The target is a bacterial N-acetyltransferase: MNTTLHPIQEDDREPLISIFNHYIENSMAAYLEQPLPLAYFDVLMKLCEGYPAYVAKDEAGSVAGFGILRPFHPAPAFSATAEITYFLHPQATGAGIGKLLLERLVEEGRSRGLKTILASISSANEGSIRFHLKNGFTECGRFLRIGTKQGRSFDVVYCQRFL

The starting binder is a nanobody, numbered sequentially along its chain: EVQLVESGGGLVQAGGSLRLSCAASGSISDALLLGWYRQAPGKQRVVVASIYFEDKTDYSNSVKGRFTISRDNAKNTVYLQMNSLKPEDTAVYYCWLLRGLYGEYWGQGTQVTVSS

All structures and binding effects described here are predicted by computation, and none has been measured in a laboratory.

With the starting design as the reference, the first variant is F53Y+D58E+W96Y+L101I. Binder F53 lies against target D42 and K46, D58 grazes target A39, W96 covers target L36 and P37, and L101 meets target L47 and R70. The variant ranks lower. Y53 and E58 add contacts, but Y96 only brushes target L36, I101 loses target L47, and binder L33 parts from target Y40 and V43. The lost packing may outweigh the gains.

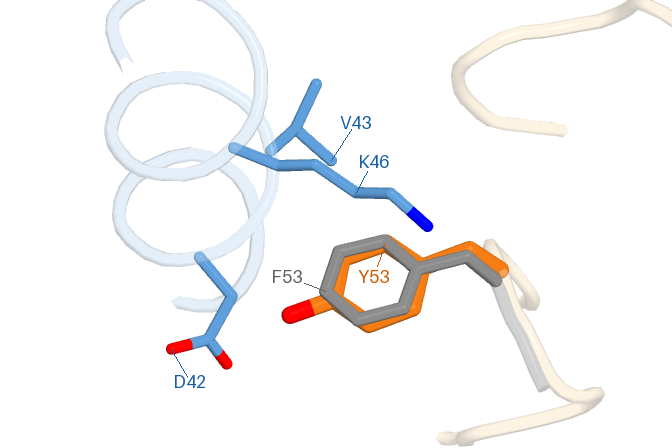
F53Y beside target D42, V43 and K46, with the old side chain gray, the new one orange and target residues blue. These views use one predicted model apiece and draw its polar contacts as dashes; the text goes by what most predictions agree on, which may be fewer bonds.

L101F alone replaces the CDR3 leucine that touches target L47 and R70. The ranking is essentially unchanged. The ring keeps both partners and reaches target F20, L44 and T85, so this largely hydrophobic patch appears to have spare room, although filling it brings no clear benefit here.

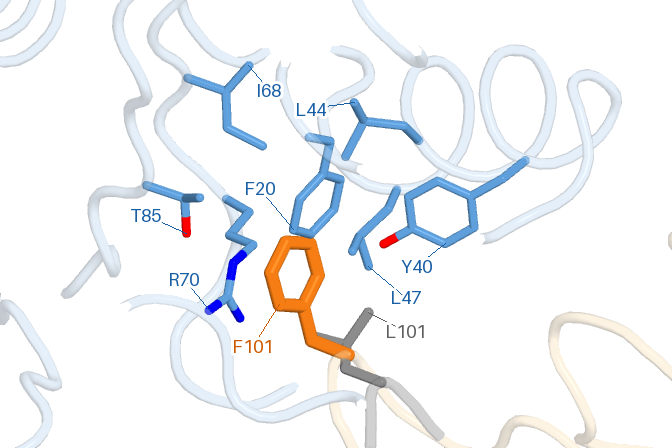
L101F among target F20, L44, L47, R70 and T85.

L33R+S50N alters a CDR1 leucine resting on target P37, A39, Y40 and V43, and a CDR2 serine at the edge of the same patch. The pair is predicted to destabilize the complex severely, and no reliable binding orientation emerges. Burying a charge against this nonpolar surface is a plausible cause.

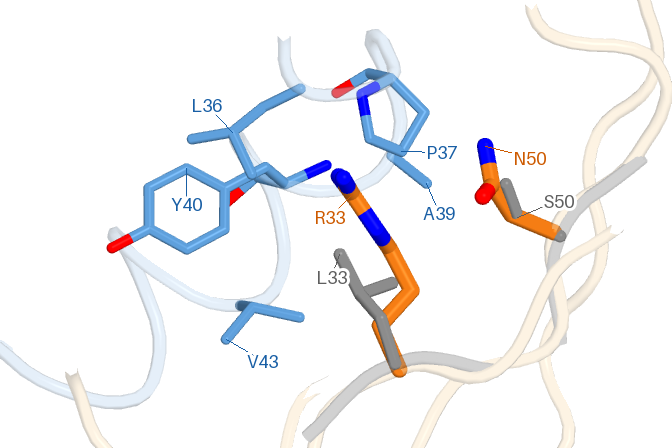
L33R+S50N superimposed on the reference pose, near target P37, A39, Y40 and V43.

L33F+F53S+W96L+L101D changes the same leucine, together with the binder residues touching target D42 and K46, L36 and P37, and L47 and R70, respectively. It comes out far behind in the prediction and cannot be placed with confidence. Two hydrophobic side chains become polar and two change size, any of which could spoil the fit.

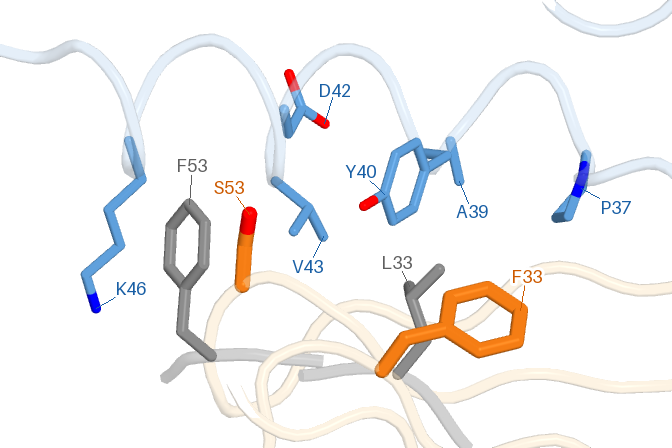
L33F+F53S with target P37, Y40, D42, V43 and K46.

D58E lengthens the CDR2 aspartate that just reaches target A39. This variant ranks level with the reference. The glutamate contacts target L38 and A39 and hydrogen bonds to the A39 backbone, a bond that may do little more than replace one with water.

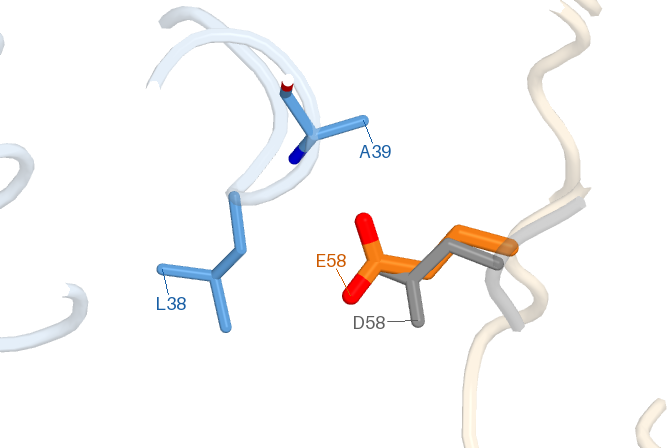
D58E next to target L38 and A39.

W96Y shrinks the CDR3 ring lying over target L36 and P37. Predicted stability stays about the same. Y96 retains only a glancing contact with target L36, and binder L33 again loses target Y40 and V43. These losses are tolerated here, so they are unlikely to explain the first variant by themselves.

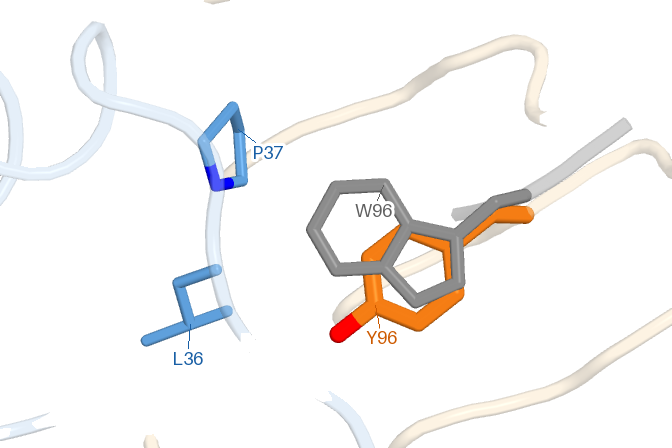
W96Y beside target L36 and P37.

Y52P+L101Y replaces a CDR2 tyrosine that contacts target A39, D42 and V43 and hydrogen bonds to D42, along with the leucine facing target L47 and R70. The edits are predicted to destabilize the complex. P52 scarcely reaches target A39, while Y101 trades target R70 for V43 and forms a backbone hydrogen bond to target Y40. Binder F53 and E104 also lose interactions. Proline may distort CDR2, although its effect is not isolated.

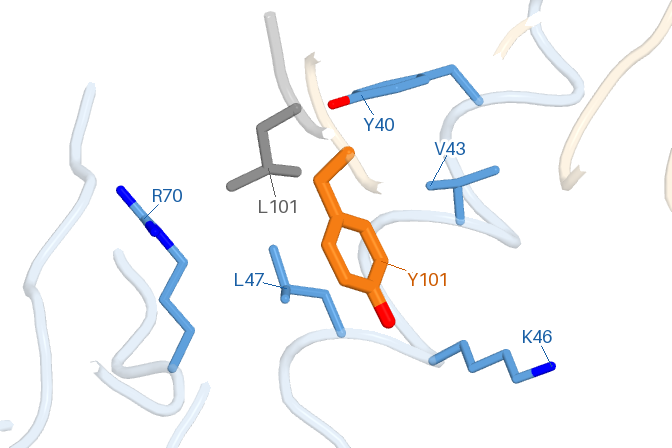
L101Y with target Y40, V43, L47 and R70.

In L32I+S50T+F53M+D58Y, the original binder L32 touches target V43, F53 touches target D42 and K46, and S50 and D58 both skim target A39. The combination ranks lower. Yet I32 and M53 keep those partners, T50 settles against target P37, and Y58 spreads over target R13, L38 and A39. The contacts do not explain the decline.

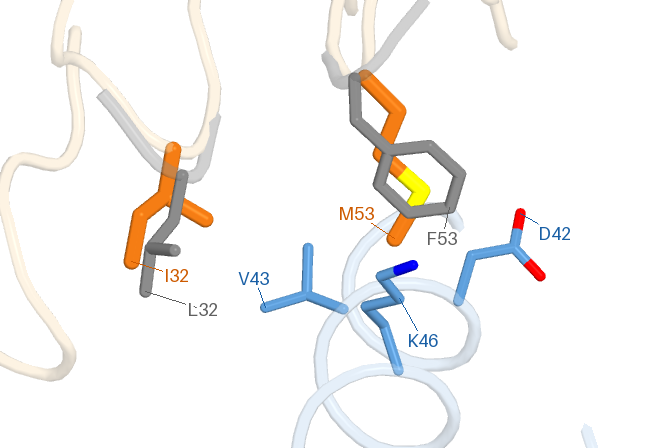
L32I+F53M facing target D42, V43 and K46.

Y102R exchanges a CDR3 tyrosine that leans on target Y31 and hydrogen bonds to target R70. The prediction is roughly a tie. Arginine keeps the Y31 contact and bonds to target Y158 instead, so one polar interaction may compensate for another.

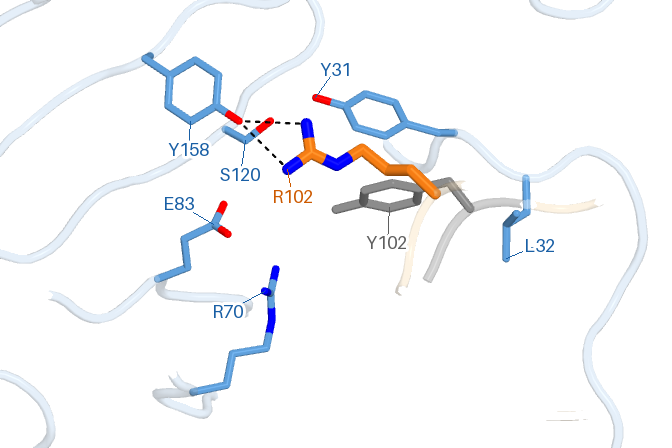
Y102R near target Y31, R70 and Y158.

L33Y+S50W+W96F+L101Y edits three binder residues gathered around target P37, plus the leucine at target L47 and R70. It ranks far below the reference, with no dependable pose from which to read contacts. Crowding is a likely reason, since positions 33 and 50 face the same patch and both receive bulky rings.

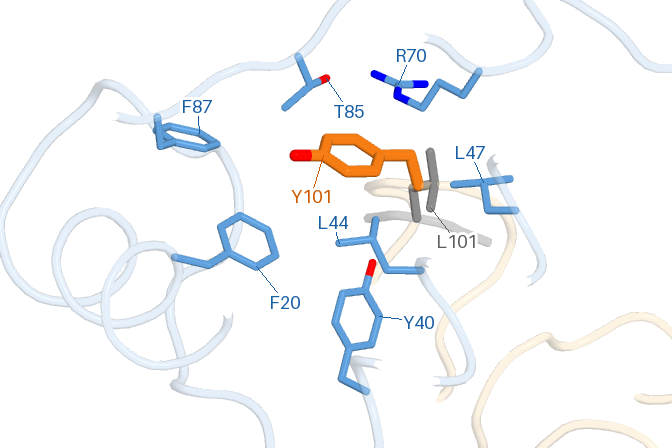
L101Y amid target F20, Y40, L44, L47 and R70.

Y52L, still on the starting design, replaces the tyrosine that spans target A39, D42 and V43 and bonds to D42. It comes out ahead in the prediction and becomes the reference. Leucine keeps only the packing against target D42. Elsewhere, binder L32 gains target K46, while framework Q44 hydrogen bonds to target E25 and framework R45 meets target Q34, although binder L33, F53 and E104 each lose an interaction. The smaller side chain may let the nanobody seat itself more favorably overall.

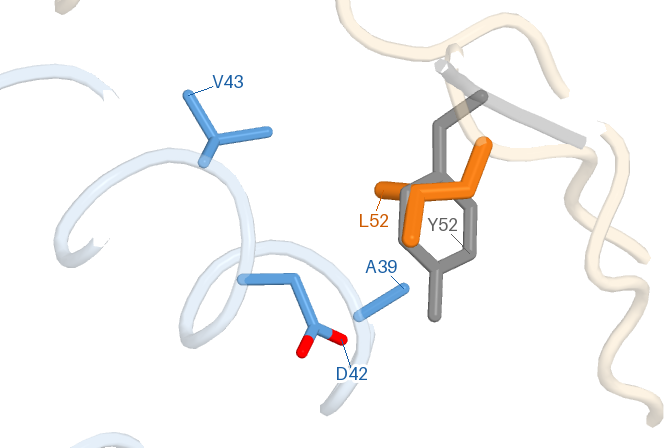
Y52L against target A39, D42 and V43.

With Y52L carried forward, L33V+F53D changes a leucine now touching target P37, A39 and V43 and a phenylalanine touching target K46. The pair is predicted to destabilize the complex strongly. V33 reaches only target A39, D53 makes no lasting contact, and the framework bond to target E25 disappears. Valine is probably too short, and aspartate may be repelled by target D42 despite the nearby lysine.

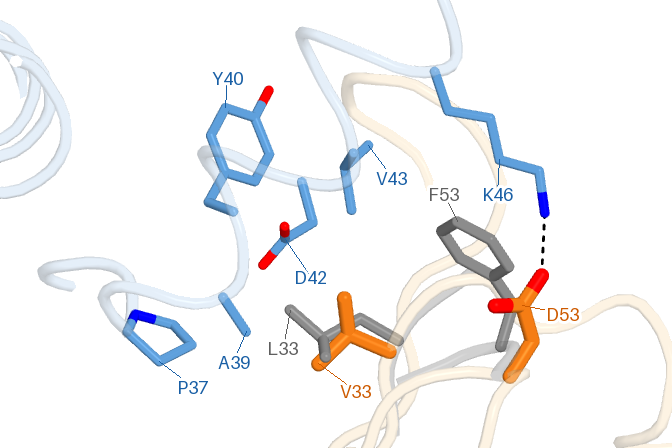
L33V+F53D with target P37, A39, D42, V43 and K46.

D58E+L101F revisits the aspartate, now grazing target L38, and the leucine, which touches target L47 and R70 and bonds through its backbone to target Y40. The variant ranks higher, and both edits join Y52L in the reference. E58 hydrogen bonds to the target A39 backbone, while F101 keeps the leucine's interactions and adds target F20, I68 and T85. Each edit is neutral on the starting design, so the gain may depend on their combination or on the seating allowed by L52.

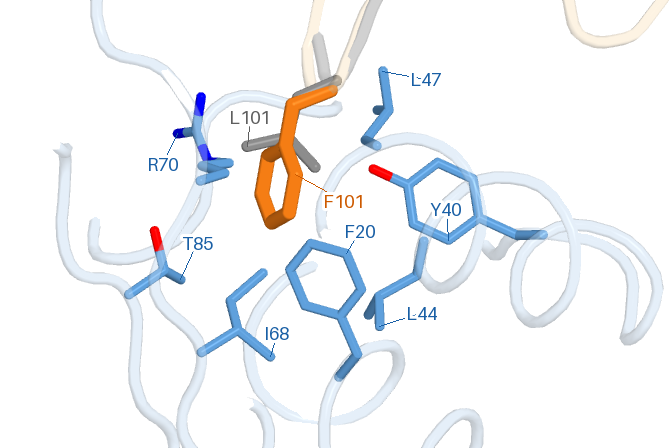
L101F surrounded by target F20, Y40, L47, I68, R70 and T85.

Y102D removes a ring that now contacts target F20, A30, Y31 and L32. The ranking hardly moves, and the reference is kept. Aspartate retains only target L32, but binder E104 regains a hydrogen bond to the target E33 backbone and F101 exchanges target I68 for L44. These adjustments may offset the lost packing.

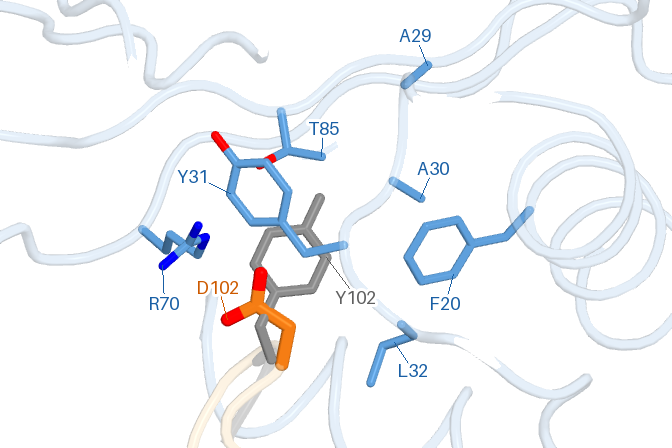
Y102D beside target F20, A30, Y31 and L32.

F53W+Y102D+G103D+E104D combines that edit with changes to the phenylalanine at target K46, a glycine with no persistent contact, and the glutamate at target L32. Together they are predicted to stabilize the complex, and all are retained. W53 spans target D42, V43 and K46, D102 and D104 touch target L32, and D103 has no stable partner. Broader packing by tryptophan is a plausible contributor, but it cannot be separated from the effect of a more acidic CDR3.

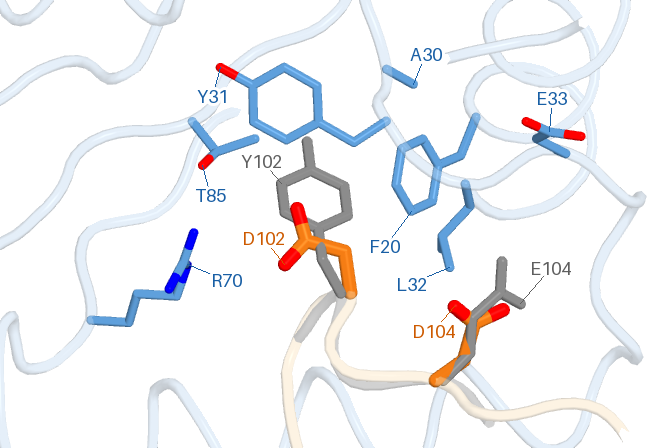
Y102D+E104D near target Y31, L32, E33 and R70.

The best design overall is Y52L+F53W+D58E+L101F+Y102D+G103D+E104D, which ranks far higher than the start and has a confidently predicted interface: EVQLVESGGGLVQAGGSLRLSCAASGSISDALLLGWYRQAPGKQRVVVASILWEDKTEYSNSVKGRFTISRDNAKNTVYLQMNSLKPEDTAVYYCWLLRGFDDDYWGQGTQVTVSS

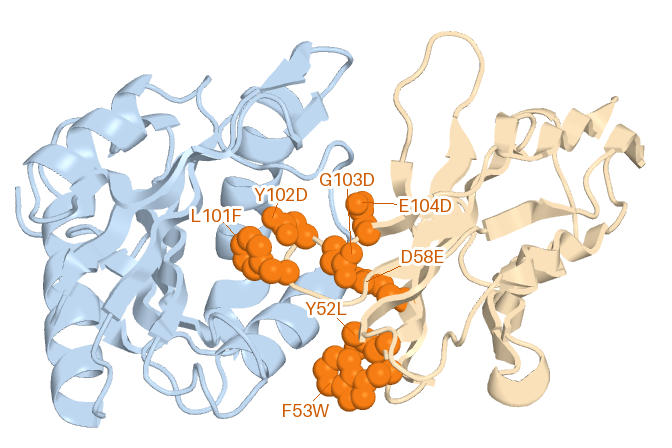
The final complex, with the target pale blue, the binder pale orange and side chains that differ from the start as orange spheres.

The predictions favor a binder that covers the target helix from A39 to L47 with well-fitted hydrophobic side chains. Leucines at binder positions 32, 33, 52 and 98 provide this cover, with an aromatic ring at 53 and a phenylalanine at 101 that extends toward target F20, L44 and T85. Binder Y37, R45, V47, S50, W96 and W106 hold the adjoining target loop from Q34 to P37. Hydrogen bonds from binder Y37 and E58 to the target backbone, and from the F101 backbone to target Y40, supplement the packing.

There is latitude at binder position 102, where tyrosine, arginine and aspartate are all tolerated, and at 96, which accepts tyrosine. The predictions argue most against replacing binder L33, since every variant that does so falls far behind, although always with other edits present. With the same caveat, they disfavor a larger residue at 50, proline at 52, small polar residues at 53 and aspartate at 101. Extra contacts alone do not ensure a higher rank, and edits that are neutral singly can be favored together once a nearby part of the interface has changed.